Swapping residues in an 85-residue minibinder against a Magnetococcaceae carrier domain-containing protein

The target is a carrier domain-containing protein from Magnetococcaceae, and the sequence here may be one domain of it: MQQATIAAILAEAITELNRQLPAESRLQSQDSETILVGEGGVLDSLSLITLFVAVEEQLQEQLDLSLSLLDAMADEGNMAHFHTLGRLTQWLVEQA

The starting binder, whose residues are numbered in sequence as the target's are, was: SNSTGLSDGELEEALRISRELLPDIRVTIPRTLKEIPELVKKVKEQANDGKKYRETKEKLRRTADEFVGAMIRQGEMATLLEEHA

This is the structural model for those sequences.
Amino acid sequence: MQQATIAAILAEAITELNRQLPAESRLQSQDSETILVGEGGVLDSLSLITLFVAVEEQLQEQLDLSLSLLDAMADEGNMAHFHTLGRLTQWLVEQA
Amino acid sequence: SNSTGLSDGELEEALRISRELLPDIRVTIPRTLKEIPELVKKVKEQANDGKKYRETKEKLRRTADEFVGAMIRQGEMATLLEEHA
């Protein structure tokens, strides 16, 4: 599994999310420290869920990976993996 | 404090969170996890019907808020238990 493919899936999902958001609600960066979930994050619940469902769909379509990010995020042992873009990228690479 | 290491106030807060967390685990999280994918699909299908789109998107927003709220309460309890395990 190539890290580059997973990084591209996440980047495209964030780009599409930002197109649907008003400018003041957009993620301003896409580096490894960009906060997705938790303290300091700017995404409301709807945006967060929309992003993760889009990522789930692309993982299934591009990598044949059947993974529910929402189930994983709800598991308290996994929640830290969703904190930043870098952590989520690394965790997804390990799942593939 | 007592033998558990919690103050009386902390114990009361832990008990309050625990009573709320059982419905979260048994009802809210499982329900919202099933509903959210269906609602996202409906929003996409209804993109050309403005009234239905808005109604379904508002339901998705409320359902997402329920899921995230339950997830946060679950995380708060896990942190409290880890501090006192």

All the structures and rankings below are a structure prediction model's opinion of the interface; nothing was measured at the bench.

The first mutant put two swaps into the starting design, I29K and R61Q. I29 sits on the binder's first helix and made only slight contact with the target's A74. R61, on the second helix, lay against the target's L46. The mutant ranked far lower than the starting design, which stayed the running best. The model could not place this binder with confidence, so there are no new contacts to read. K29 puts a charge where a greasy side chain had been, which may have hurt, but the two swaps can't be separated here.

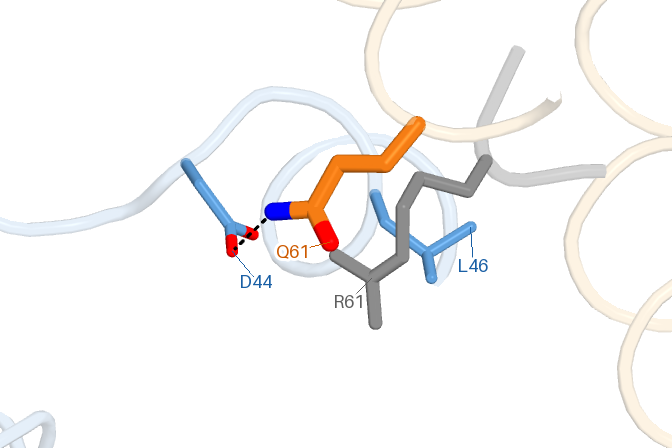
R61Q in close-up, with the old side chain in gray, the new one in orange, and the target's D44 and L46 in blue. Dashes in these pictures mark polar contacts in a single prediction; the text goes by what most predictions agree on, which may be fewer bonds.

The next mutant carried R73L and G75Y, both near the end of the second helix. Neither R73 nor G75 had a steady contact with the target. This mutant ranked higher and became the running best, so both swaps were carried forward. L73 still touched nothing steadily, while Y75 settled against the target's M79. Elsewhere, the binder's R26 formed a salt bridge with the target's E76, I29 now rested on A74, and Q74 on E76. The likely reason is that tyrosine offers a large aromatic surface where glycine had no side chain at all, though R73L was never tested apart from it.

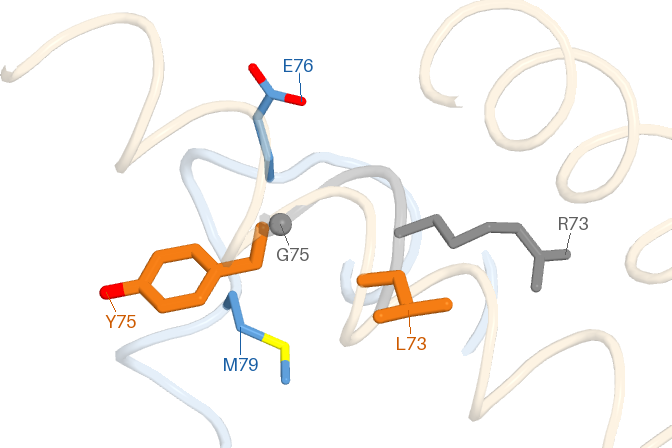
G75Y and R73L in close-up, with the target's E76 and M79.

R61Q came back in the next mutant, this time with A64I. In the running best, R61 still covered the target's L46, and A64, one turn further along the same helix, sat against S45. The mutant was far inferior by the score, and the running best didn't change. I64 reached both S45 and L46, but Q61 kept only a faint touch on L46. The binder also lost I36's contact with I49, K44's salt bridge with E57 and K57's contact with L46. Isoleucine's extra bulk may have disturbed the fit around it, but R61Q could share the blame.

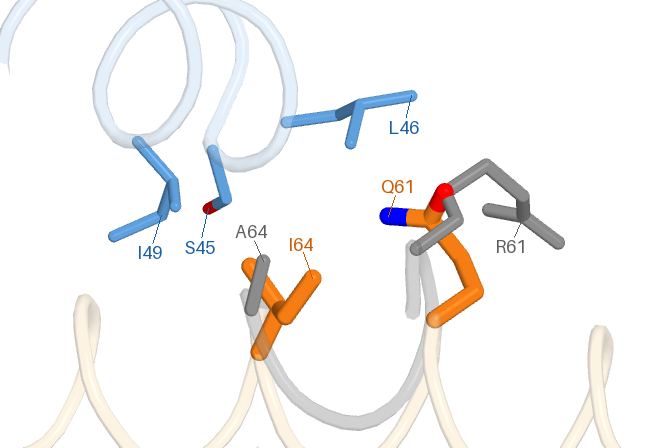
A64I and R61Q in close-up, with the target's S45, L46 and I49.

A64V was then tried alone. The alanine it replaced was the same small residue resting on the target's S45. The modelled interaction got much weaker, and the swap was dropped. The model no longer settled on a believable placement for the binder. With no other change to blame, this points to position 64 itself, and the inference is that there is little room there for anything larger than alanine.

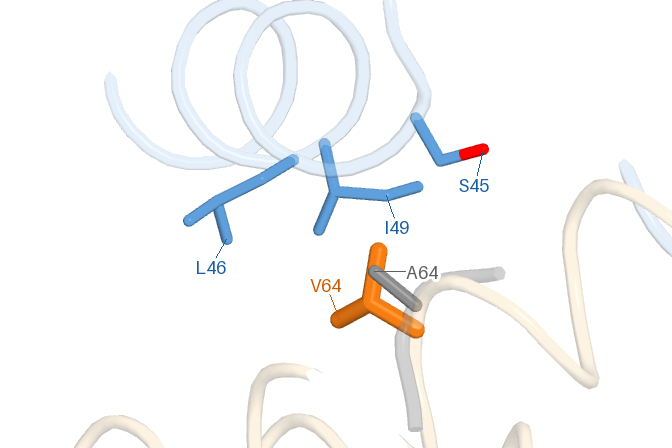
A64V in close-up, with the target's S45, L46 and I49.

Next door, D65P was also tested alone. D65 hydrogen-bonded to the target's S45. The mutant was predicted to bind worse, and the running best stood. P65 still lay against S45, but the hydrogen bond was gone, as was K57's contact with L46; M71 picked up A74. Proline's side chain can't hydrogen-bond, which probably explains part of the drop.

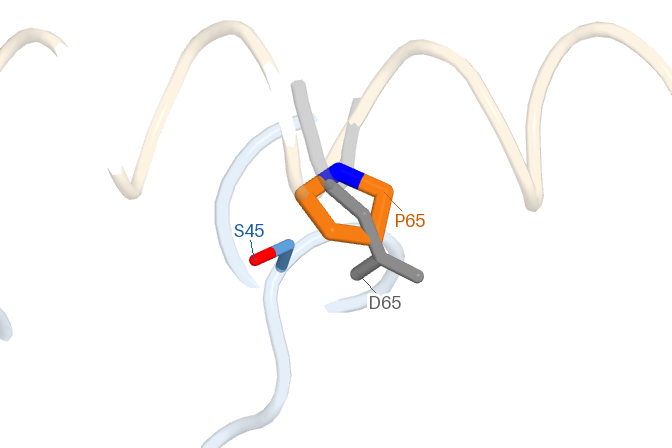
D65P in close-up, with the target's S45.

The same position was then given glycine, D65G, again as a single swap. The residue at stake was still the aspartate bonded to the target's S45. This mutant ranked lower too, and D65 was kept. G65 made only a glancing contact with S45. Glycine has no side chain to hydrogen-bond with, so both results fit the idea that a polar group is useful here.

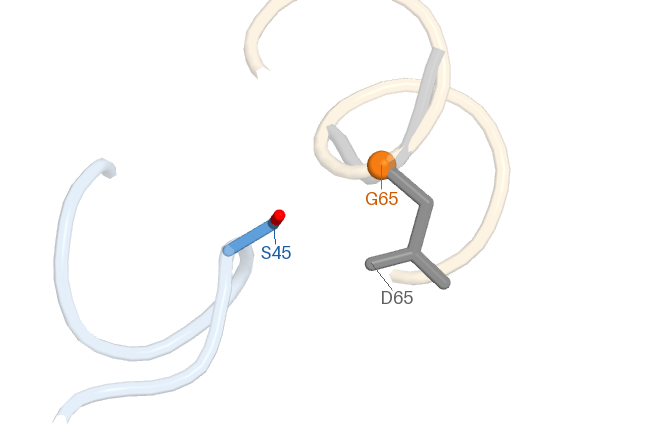
D65G in close-up, with the target's S45.

The next mutant combined L33F with R61Q. L33, on the first helix, nestled against the target's L70 and D71, and R61 was still on L46. It came out a far poorer predicted binder, and neither swap was kept. The model lost its confident placement, so what F33 would have touched is unknown. Phenylalanine is bulkier than leucine and may not fit, but this was the third poor result to include R61Q, and that swap was never tried alone.

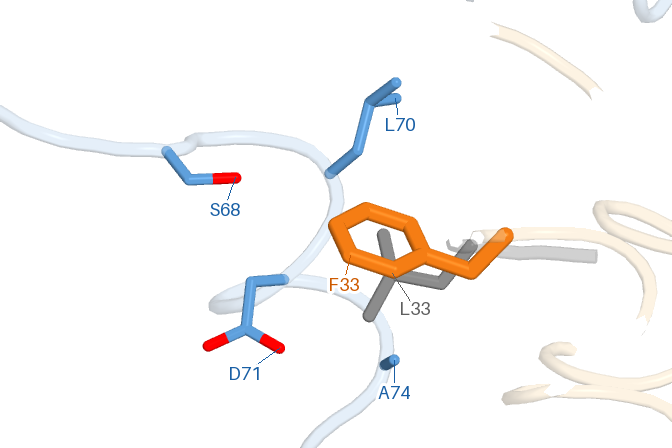
L33F in close-up, with the target's S68, L70, D71 and A74.

M71T was a single swap in the middle of the second helix. M71 lay against the target's M73 and M79. The mutant was superior by the score and became the new running best, now with T71. Oddly, T71 only grazed M73, A74 and M79, and R26's salt bridge with E76 disappeared. V68 did gain contact with M73. The listed contacts don't account for the improvement, though they do show that a large side chain wasn't needed here.

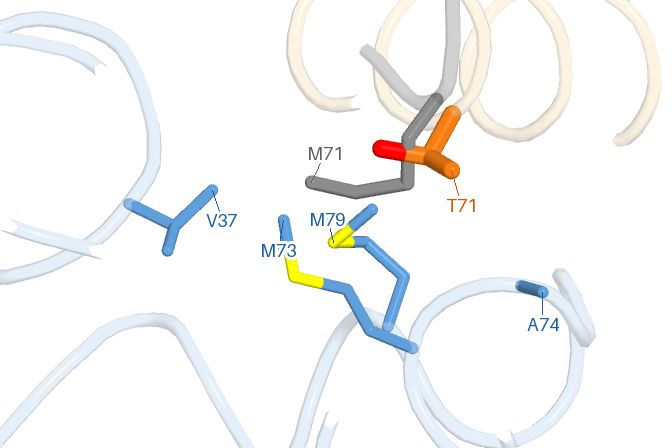
M71T in close-up, with the target's V37, M73, A74 and M79.

Two aromatic residues changed together in the next mutant, F67N and Y75W. F67 was buried among the target's I49, L70, M73 and A74, while Y75 sat on M79. The mutant ranked lower, so F67 and Y75 stayed. W75 actually reached more of the target, touching V37, M73 and M79 and hydrogen-bonding to the backbone of M73. N67, however, kept only weak brushes with I49 and M73. A small polar side chain is a poor match for that greasy group, which may have outweighed what tryptophan gained.

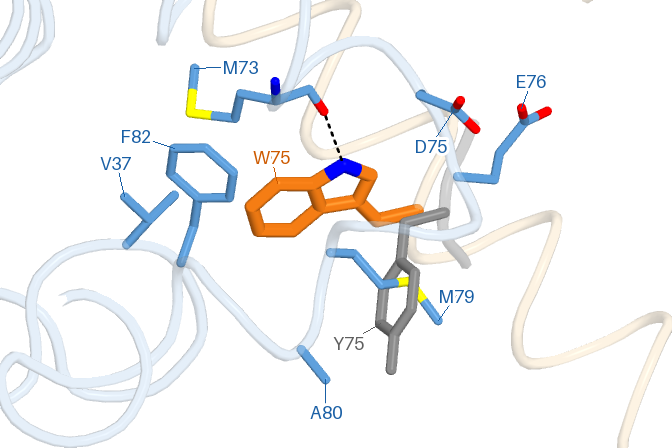
Y75W in close-up, with the target's V37, M73, D75, E76, M79, A80 and F82.

Q74L and Y75V followed as a pair. Q74 hydrogen-bonded to the backbone of the target's A74 and lay against E76; Y75 was on M79. The pair was predicted to bind worse, and the running best was unchanged. V75 held M79 and added E76, but L74 had only faint contact with A74 and E76. Leucine's side chain can't form the hydrogen bond that glutamine made, a plausible cause of the loss, though Y75V wasn't isolated.

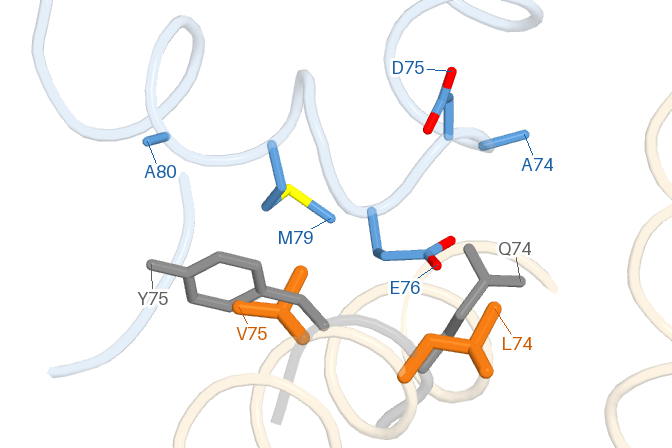
Y75V and Q74L in close-up, with the target's A74, D75, E76, M79 and A80.

The following mutant changed the first helix with V40R and K44Y. V40 had only a slight touch on the target's V53, and K44 held a salt bridge with E57. The modelled interaction got stronger, and both swaps joined the running best. R40 now lay firmly against V53, perhaps because its side chain is longer than valine's. Y44 found no steady partner, so the bridge to E57 was evidently dispensable in this pairing. R26 regained its salt bridge with E76, while R61 let go of L46. Which swap did the work can't be told.

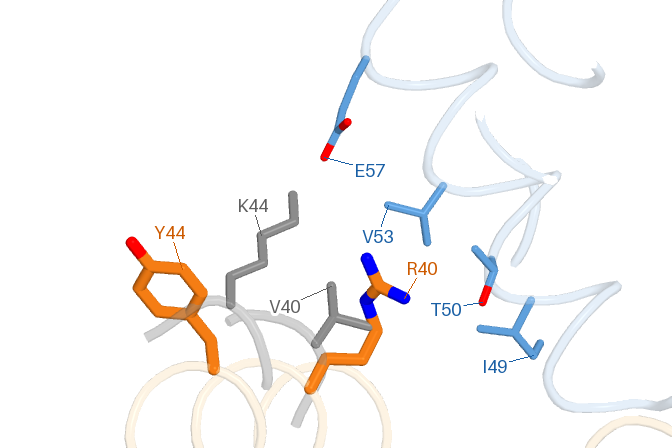
V40R and K44Y in close-up, with the target's I49, T50, V53 and E57.

I36P and I72V came next, one on each helix. I36 rested on the target's I49, and I72 on V37 and M79. The mutant ranked far lower and was set aside. The model gave no trustworthy placement. Proline tends to break helices, so I36P is the likelier culprit, but that is a guess, since I72V was never tested without it.

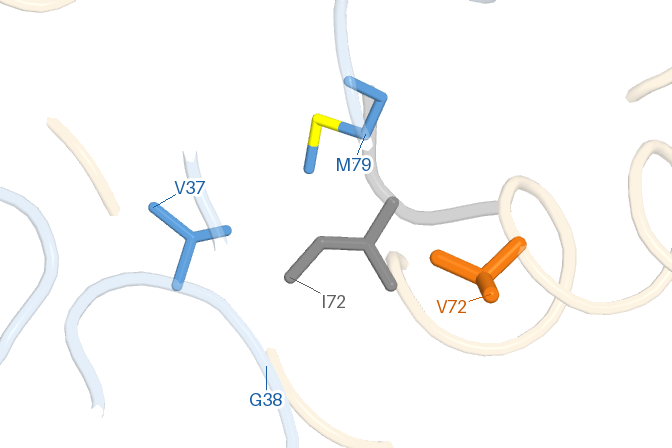
I72V laid onto the earlier design's pose, with the target's V37, G38 and M79.

Another mutant revisited position 67, pairing F67V with A78V. F67 still filled the space between the target's I49, L70, M73 and A74, and A78 sat on E76. The pair was inferior by the score, and the running best held. V78 kept its contact with E76, but V67 was left with a weak touch on L70. Valine is greasy yet much smaller than phenylalanine, so size as well as greasiness seems to matter at 67.

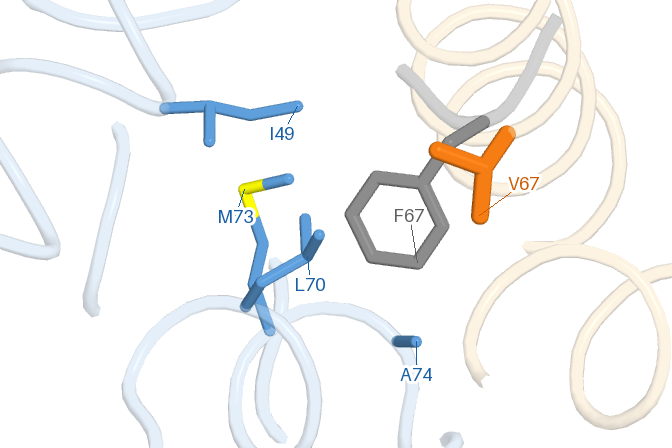
F67V in close-up, with the target's I49, L70, M73 and A74.

I29L and R40L were tried together on the first helix. I29 was against the target's A74 and R40 against V53. This was a poorer predicted binder, and neither leucine was kept. Both new residues held the same contacts as the old ones. The losses were elsewhere: R26's salt bridge with E76, Q74's hydrogen bond to E76, and Y75's contact with E76. Why these two swaps would cause that isn't clear from the contacts.

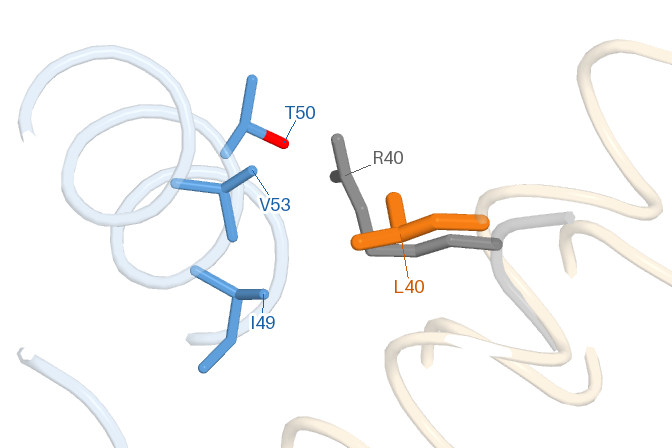
R40L in close-up, with the target's I49, T50 and V53.

T71P and Y75F came next, both on the second helix. T71 lay on the target's M73, and Y75 on E76 and M79. The mutant ranked far lower, leaving the running best as it was. P71 shifted to M79, F75 was reduced to a light touch on E76, and the R26 salt bridge, F67's contact with I49 and I72's with V37 all went. Proline within a helix probably disturbed the contacts around it; the part played by the tyrosine's lost hydroxyl can't be separated.

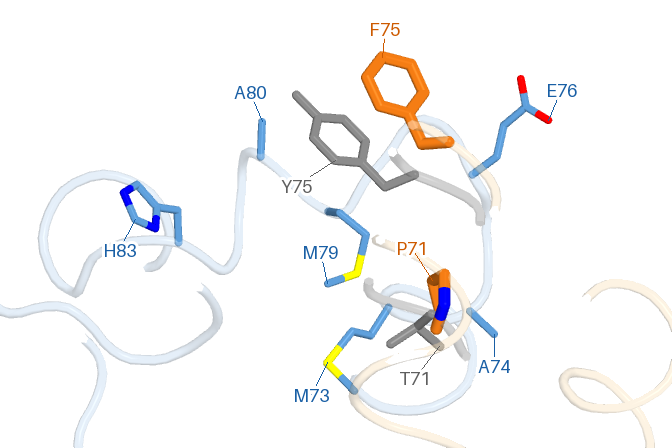
T71P and Y75F in close-up, with the target's M73, A74, E76, M79, A80 and H83.

The next mutant paired R26F with I29L. R26 formed the salt bridge with the target's E76, and I29 sat on A74. It was predicted to bind worse, so R26 and I29 remained. L29 again kept A74, but F26 had no steady contact. Phenylalanine carries no charge to pair with E76, which is the simplest reading of the result, although I29L was present too.

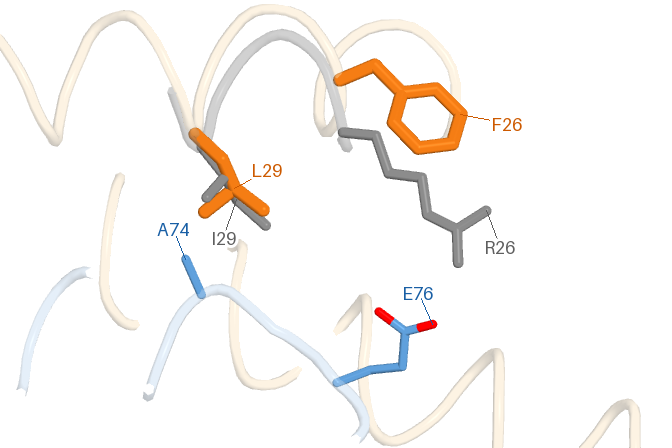
I29L and R26F in close-up, with the target's A74 and E76.

I29F and L60Q were then combined. I29 was still on the target's A74, while L60, on the second helix, covered L46. The mutant ranked far lower, and the running best stayed put. No confident placement came out of the model. Glutamine is a polar replacement for a greasy residue facing a leucine, and F29 is bulkier than isoleucine; either could be responsible.

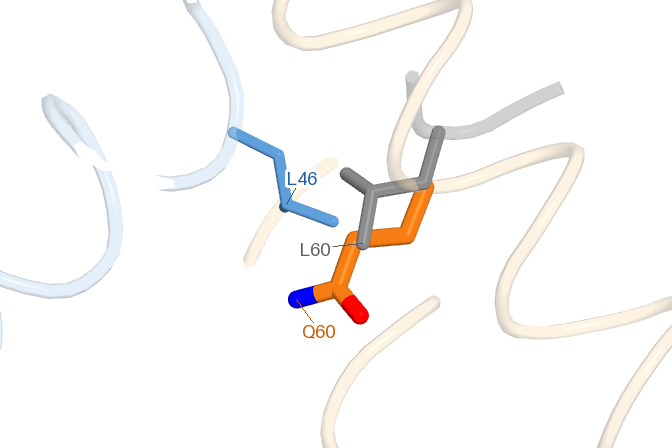
L60Q in close-up, with the target's L46.

One more mutant joined R40F to V68K. R40 rested on the target's V53, and V68 on S45 and M73. It was far inferior by the score, and both swaps were discarded. Again the binder's placement was lost. Putting a lysine's charge against M73 is a likely problem, but R40F may have contributed.

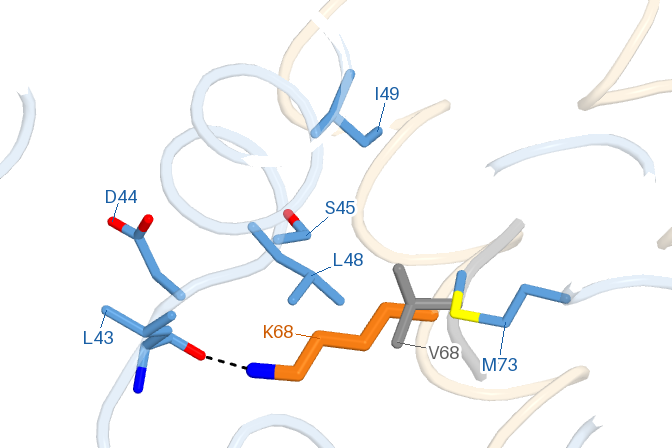
V68K in close-up, with the target's L43, D44, S45, L48, I49 and M73.

That left the mutant with V40R and K44Y as the overall best. It differs from the start by V40R, K44Y, M71T, R73L and G75Y, ranks far higher than the start, and has a confidently modelled interface: SNSTGLSDGELEEALRISRELLPDIRVTIPRTLKEIPELRKKVYEQANDGKKYRETKEKLRRTADEFVGATILQYEMATLLEEHA

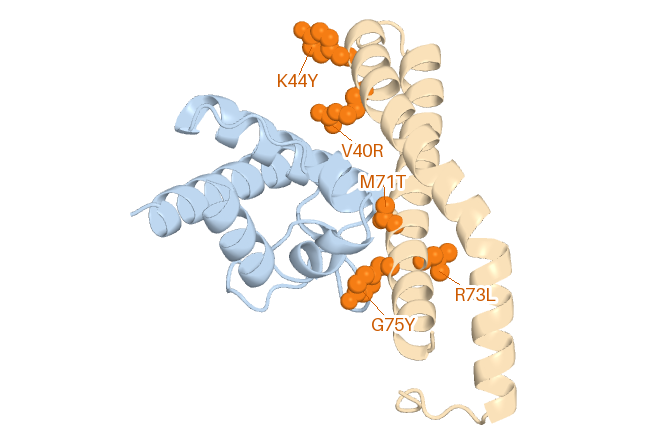
The whole final complex, with the target in pale blue, the binder in pale orange, and the side chains that differ from the start as orange spheres.

What the predictions favor for this target is a greasy core with a few well-placed polar contacts. On the binder's second helix, position 67 wants a large aromatic side chain among the target's I49, L70, M73 and A74; asparagine and valine both ranked lower, each alongside another swap. Position 64 should stay small, since valine alone was enough to ruin the prediction. Position 65 wants its aspartate for the target's S45, as two single swaps agree. L60 and V68 are best left greasy, and Q74 left able to hydrogen-bond, though each rests on one paired test. At 71, threonine outranked methionine. At 75, tyrosine is the best choice seen, but tryptophan, valine and phenylalanine were only tried with partners.

On the first helix, the predictions favor keeping L33, I36 and I29 greasy, R26 positively charged opposite the target's E76, and arginine at 40 near V53, all from combined swaps. Avoid proline inside either helix, extra bulk at 64, and charged or polar residues facing the target's greasy patches. R61Q is also a poor bet: it was in three mutants that ranked far lower, though never by itself.